Nanobody variants against ribosome-binding factor A

An isoleucine on one strand of our target offers its backbone for hydrogen bonding, and a nanobody's CDR3 loop lies alongside to pair with it. The target is ribosome-binding factor A from Chloroherpeton thalassium, and the site spreads from this strand onto nearby helices and loops.

Here is the target: MSIRTERVAELIQRELSGIFEKELPRSGVLTTIVGVKITPDLSIARVYVSILGSKEMGASVMAHIQKENKHFRKLLSSKIRHQFKRMPSLEFYQDDLFDQAAHINELIRKANEASSPTPKPDDEA

And here is the starting nanobody: QVQLQESGGGLVQPGGSLRLSCAASGFTENPFVESWVRQAPGEGREWVSFIIVNRGNPYYADSVKGRFTIARDNVKNTLYLLMDSLKSDDTAVYYCAKIYLISPTVATIYWGQGTQVTVSS

This is the structural model for those sequences.
Amino acid sequence: MSIRTERVAELIQRELSGIFEKELPRSGVLTTIVGVKITPDLSIARVYVSILGSKEMGASVMAHIQKENKHFRKLLSSKIRHQFKRMPSLEFYQDDLFDQAAHINELIRKANEASSPTPKPDDEA
Amino acid sequence: QVQLQESGGGLVQPGGSLRLSCAASGFTENPFVESWVRQAPGEGREWVSFIIVNRGNPYYADSVKGRFTIARDNVKNTLYLLMDSLKSDDTAVYYCAKIYLISPTVATIYWGQGTQVTVSS
């Protein structure tokens, strides 16, 4: 894996996360871009998405992402096209990383309630 | 640019101890979650432990509770996993992962390259 493909993948992840923030419908789930892998010829960017929250809402968000693929690619292109000879195609895959972490689901629910107290850490003493 | 680099893995005997470190560079924002995730050969990924930066209670998977301790050194911008009483079931590649919130409904996660921990019986 070259340093350039890693830098490109990181750029896509950052910019696409911002696009998701603006374009995805509000929901009771947290949508996370877990990683981007780009092919060596820079023709395909594989975007791995994990969705925390209810399974039904997660499936709905993922279906929406798949349906809007060309729209997301167009928005991404407007931000980064000058860095490529040809804009890569996007492929979106669902990743099950957070399905195993019920505690993270609870934390996301609390964050959606806009609670932001400074916790009283017991390991920092 | 942004980078997470794990270190401290290796080969240990059952009952042994290791300290994993994850050094972060190039980040300008604080993460929402800092975590350790492990993956044994042929297995799925397992969340081992995590800290919510603005909340004080670390999480531990039941399989490591009481044996592992997660800690953060804010001066060095380094996350640690202190592993005691290691068992063969702890053999895995251990990844540092940090989750950054873009909004209440969108996040991104960055991964380190992983460090191998092998507990040979």

Numbering runs sequentially along each chain, without an antibody scheme. All structures and binding effects here are computed, and none has been checked by experiment. Each mutant is made from, and compared with, the best design so far, which we call the template.

We begin in CDR3 by changing threonine 105 to glycine, where the binder's backbone hydrogen-bonds to that of target Thr31. The mutant scores below the template. The model cannot place it reliably, though glycine's flexibility may loosen the paired stretch.

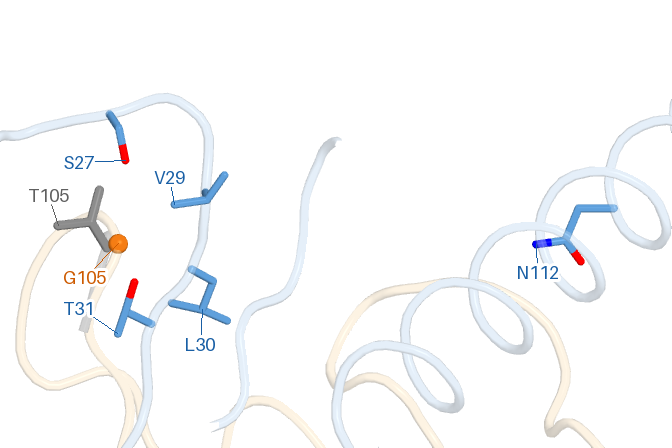
Threonine 105 (gray, old) to glycine (orange, new), with target residues including Leu30 and Thr31 in blue. In every panel, a dashed line is a polar contact in that particular model; the text follows the consensus of the predictions, so the two can differ.

Next door, the binder rests against Phe20 and Glu21 on a target helix, and we change valine 106 to phenylalanine. Predicted affinity is lower. No dependable complex emerges, so crowding by the ring is only a guess.

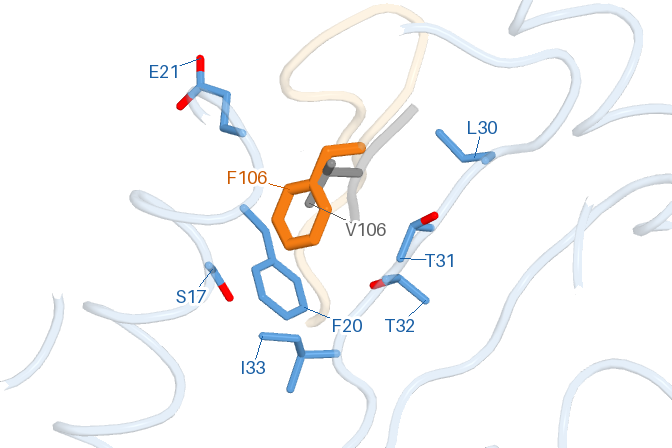
Valine 106 to phenylalanine, beside target Phe20 and Glu21.

Isoleucine 102 to lysine alters a CDR3 residue touching Ser17 and Glu21 on that same helix. This mutant underperforms in silico. Its position on the target is uncertain, but a positive charge near Glu21 apparently cannot replace isoleucine's packing.

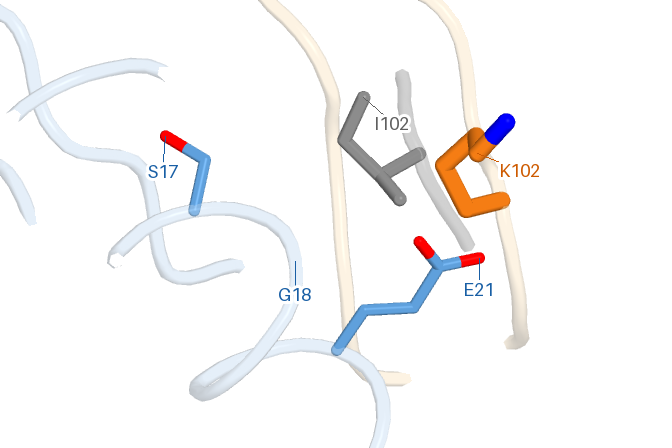
Isoleucine 102 to lysine, near target Ser17 and Glu21.

In CDR2, arginine 55 to asparagine replaces a side chain that only grazes target Lys110 and Ala111. Predicted affinity is higher, and this becomes the template. Asn55 has no lasting contact, but elsewhere binder Tyr59 meets target Leu107, while binder Thr108 and Gln113 hydrogen-bond to target Ser17 and Glu6, respectively. Removing a positive charge near Lys110 may ease repulsion.

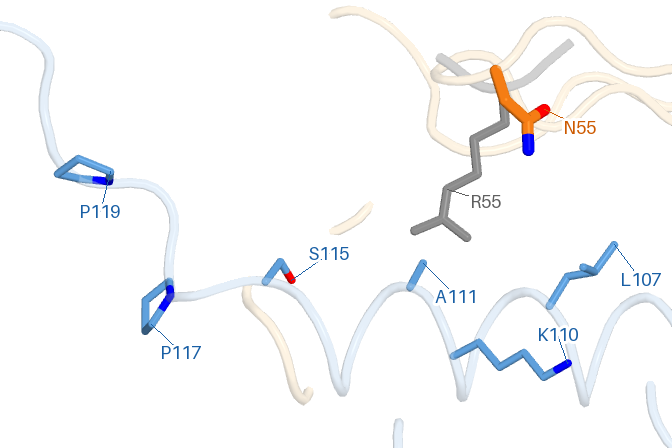
Arginine 55 to asparagine, with target Leu107, Lys110 and Ala111.

Back at the contact with target Ser17 and Glu21, we try isoleucine 102 to serine. It scores far below the template. The model settles on no clear arrangement, perhaps because serine offers so little packing surface.

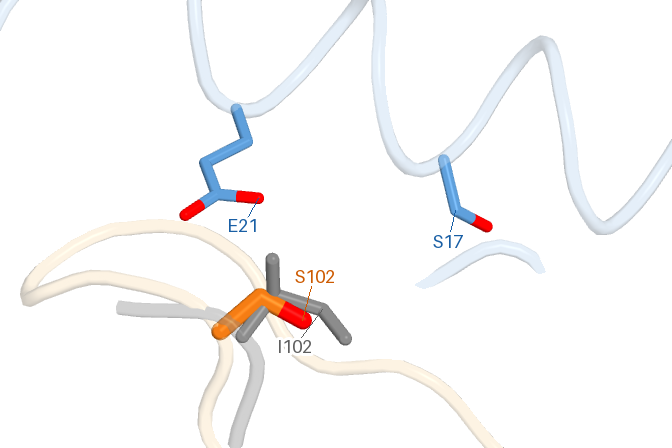
Isoleucine 102 to serine, beside target Ser17 and Glu21.

Asparagine 30 to glutamate changes a CDR1 residue with no consistent target partner. The mutant is more likely to bind, by the model, and we carry it forward. Glutamate finds no regular partner either, so contacts do not explain the gain.

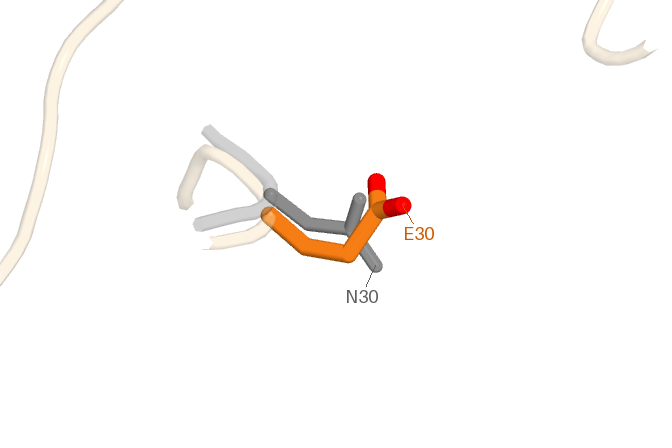
Asparagine 30 to glutamate, with no target residue near enough to draw.

Now consider alanine 107 to methionine in CDR3. The alanine sits against target Leu30 and Thr32, and its backbone pairs with Thr31 and Ile33. Predicted affinity is much lower. There is no trustworthy structure to inspect, but a long side chain could push the paired strands apart.

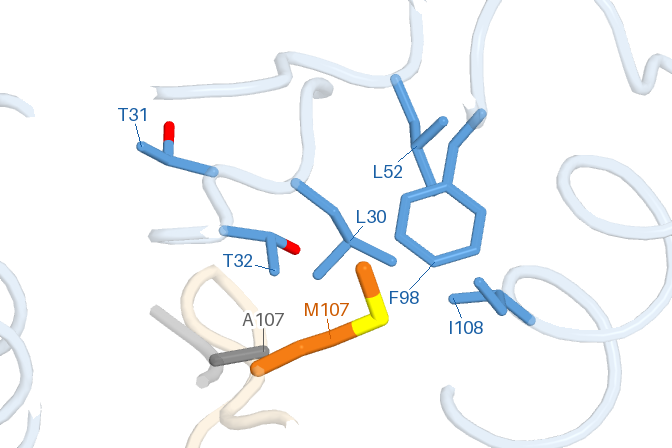
Alanine 107 to methionine, by target Leu30, Thr31 and Thr32.

Valine 106 to histidine revisits the contact with target Phe20 and Glu21. This one underperforms badly in silico. Its placement is unresolved, as with phenylalanine, and together they suggest that rings fit here less well than compact valine.

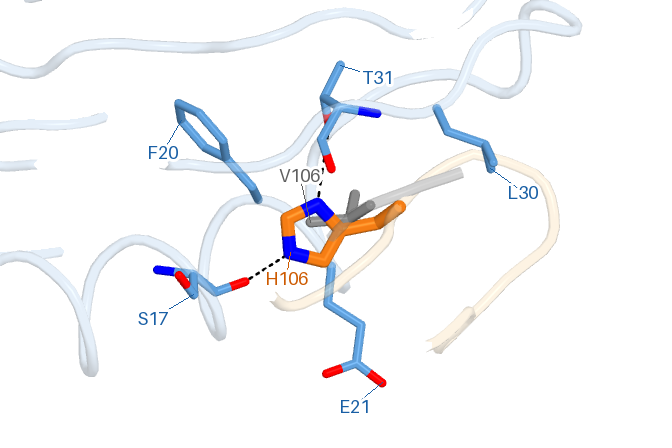
Valine 106 to histidine, near target Phe20 and Glu21.

With leucine 101 to threonine, we change a CDR3 residue that leans on target Leu30. The mutant scores below the template. Threonine merely brushes target Asn112, and binder Ile52 loses its contact with target Leu107. The shorter, more polar side chain probably leaves Leu30 less well covered.

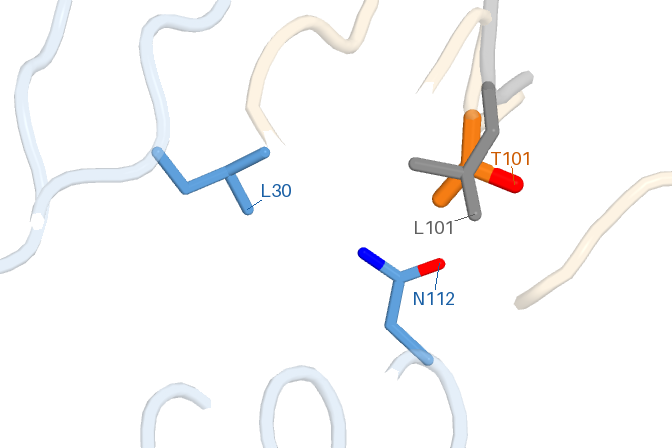
Leucine 101 to threonine, with target Leu30 and Asn112.

Farther along CDR3 comes isoleucine 109 to methionine. The isoleucine touches target Thr32 and Val34, while its backbone bonds to Gln13 and Ile33. The mutant outperforms the template in silico and replaces it. Methionine keeps those bonds and the Val34 contact, trading Thr32 for target Leu97, although binder Thr108 loses its bond to Ile33. A longer, unbranched chain may bridge the hydrophobic surfaces of strand and loop more comfortably.

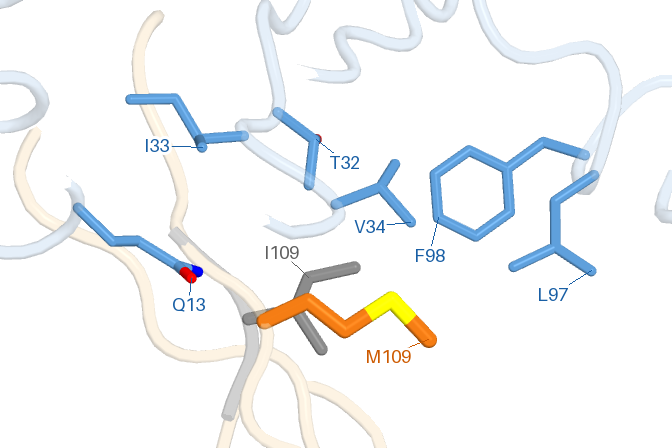
Isoleucine 109 to methionine, among target Gln13, Ile33, Val34 and Leu97.

Alanine 107 to isoleucine returns us to the small residue against target Leu30 and Thr32. By the model, this mutant is far less likely to bind. It retains those contacts and its backbone pairing, and reaches target Ile108. Binder Thr108 and Tyr110 also gain contacts, with target Ser17 and Gln13, respectively. But binder Leu101 comes off target Leu30, suggesting that the added bulk displaces a useful neighbor.

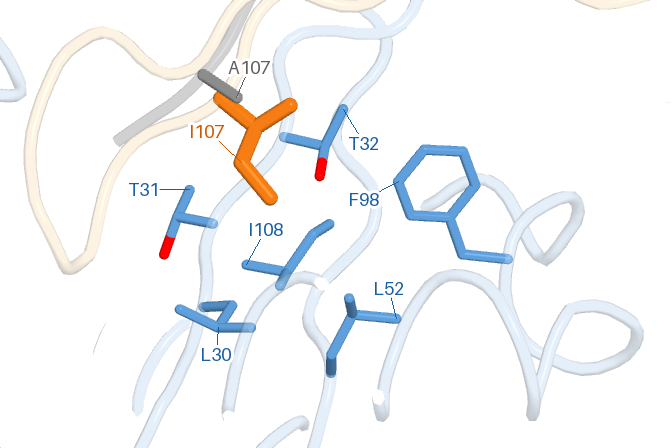
Alanine 107 to isoleucine, with target Leu30, Thr32 and Ile108.

Threonine 108 to glutamine changes a CDR3 side chain that hydrogen-bonds to target Gln13. Predicted affinity falls sharply. Glutamine lies against Gln13 and bonds to target Ser17 instead, so threonine's shorter reach seems better matched to this spot.

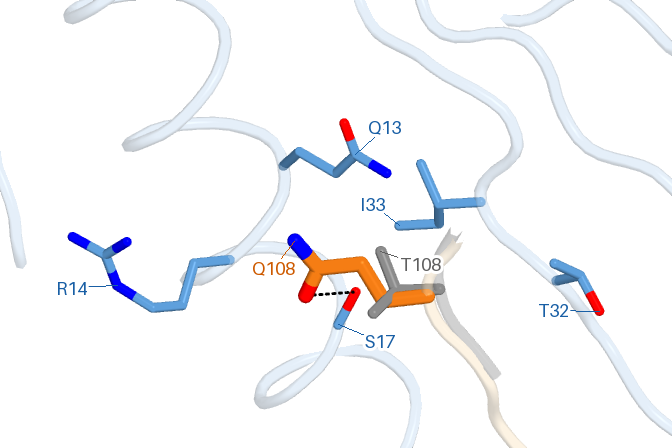
Threonine 108 to glutamine, near target Gln13 and Ser17.

On the current template, we repeat isoleucine 102 to serine, at the contact with target Ser17 and Glu21. Again it scores far below its parent. Serine hydrogen-bonds to Ser17, but the packing disappears, as does the bond from binder Thr108 to target Gln13. Taken with lysine, this suggests a need for hydrophobic bulk, even against polar residues.

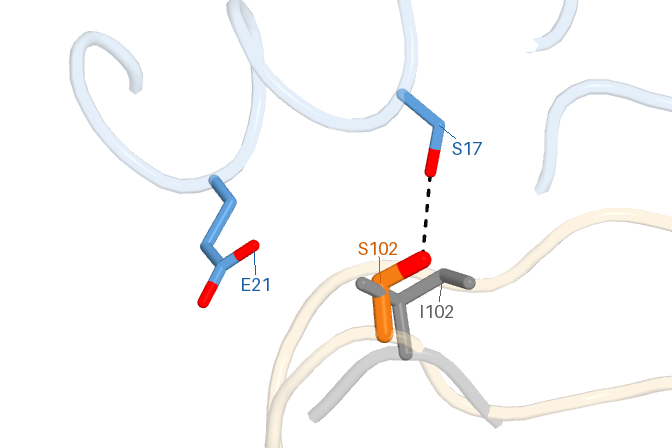
Isoleucine 102 to serine, shown with target Ser17 and Glu21.

Where the binder's backbone pairs with target Thr31, we now change threonine 105 to asparagine. The two designs score about level, and the template stays. The backbone bond persists, which may be why asparagine is tolerated.

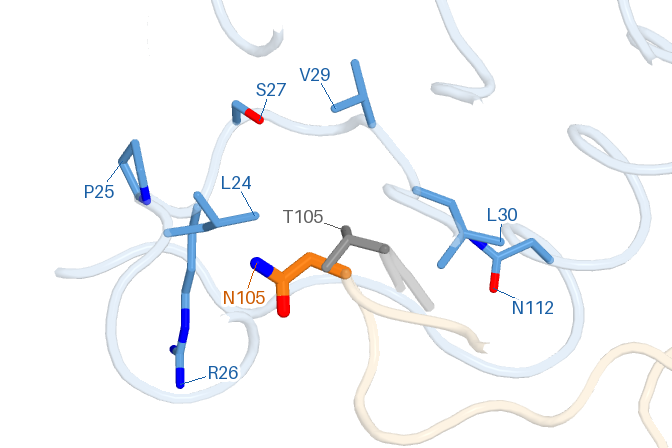
Threonine 105 to asparagine, near target Ser27, Val29 and Leu30.

Serine 103 to arginine changes a small CDR3 residue lying against target Glu21. The mutant underperforms by a wide margin in silico. Arginine keeps the contact and forms a salt bridge with Glu21, but it also approaches target Arg26. Repulsion between those positive charges may outweigh the bridge.

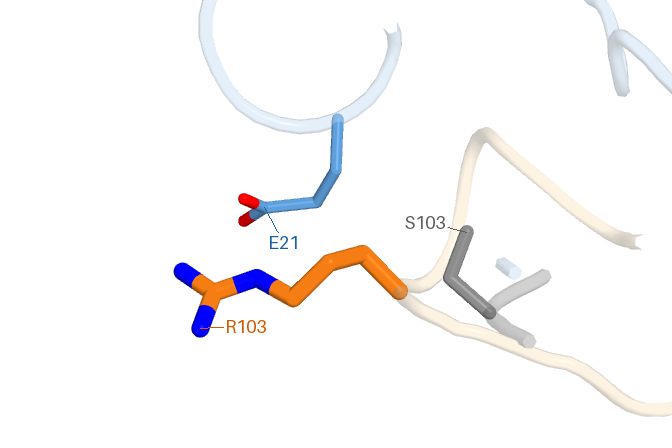
Serine 103 to arginine, beside target Glu21.

Proline 104 to leucine replaces a CDR3 residue that only skims target Leu30 and Asn112. Predicted affinity is lower. Leucine makes just a glancing contact with Leu30, so the cost may come from losing proline's restraint on the loop.

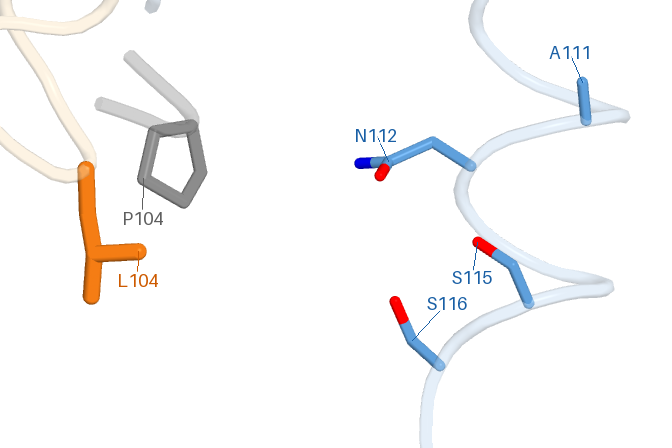
Proline 104 to leucine, with target Ala111 and Asn112.

Alanine 107 to leucine puts another shape against target Leu30 and Thr32. It scores below the template, though less severely than isoleucine does. Packing and backbone pairing survive, and binder Arg45 and Thr108 gain hydrogen bonds to target Gln100 and Ser17, respectively. Yet binder Leu101 again loses Leu30. Every larger residue tried here points to limited room.

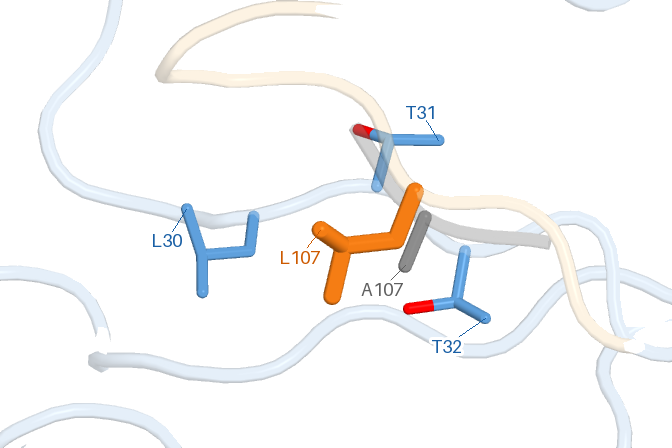
Alanine 107 to leucine, alongside target Leu30, Thr31 and Thr32.

Threonine 105 to serine removes a methyl group from the residue paired with target Thr31. The model finds this mutant less likely to bind. The backbone bond remains, so contacts offer no explanation. Since glycine also falls short and asparagine holds level, the loop may prefer a somewhat larger side chain here.

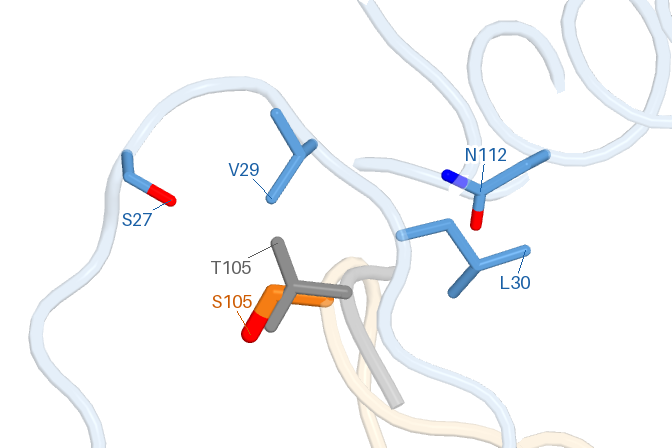
Threonine 105 to serine, near target Ser27, Val29 and Leu30.

The best design of the series combines arginine 55 to asparagine, asparagine 30 to glutamate and isoleucine 109 to methionine. It scores far above the start, and its interface is modelled with confidence.

Its sequence is: QVQLQESGGGLVQPGGSLRLSCAASGFTEEPFVESWVRQAPGEGREWVSFIIVNNGNPYYADSVKGRFTIARDNVKNTLYLLMDSLKSDDTAVYYCAKIYLISPTVATMYWGQGTQVTVSS

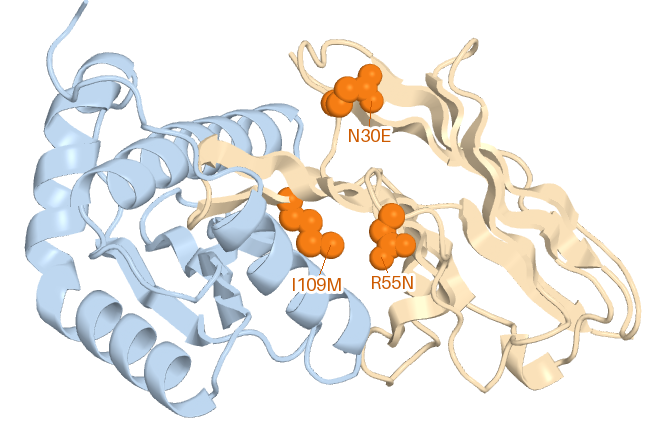
The whole final complex, with the target pale blue, the binder pale orange and side chains that differ from the start as orange spheres.

So what does this target want? The predictions favor a CDR3 whose backbone, at positions 105, 107 and 109, pairs with target Thr31 and Ile33. Along that stretch they prefer threonine or asparagine at 105, compact valine at 106, tiny alanine at 107, threonine at 108 for target Gln13, and methionine at 109 to reach target Val34 and Leu97. Hydrophobic Leu101 and Ile102 supply the binder's neighboring packing, followed by small Ser103 and rigid Pro104.

The binder's framework also contributes in the model, although no mutant tests it. Arg45 forms a salt bridge with target Asp95, while Trp47 and Trp111 together cover target Val34, Leu97, Phe98 and Ile104. Outside the steady contacts, asparagine is favored at binder position 55 and glutamate at 30.

The predictions argue against extra bulk at 107, rings at 106, polar replacements at 101 and 102, very small residues at 105, and arginine at 55 or 103. Here, a new hydrogen bond or salt bridge does not by itself raise predicted affinity, so judge each one by what it disturbs nearby.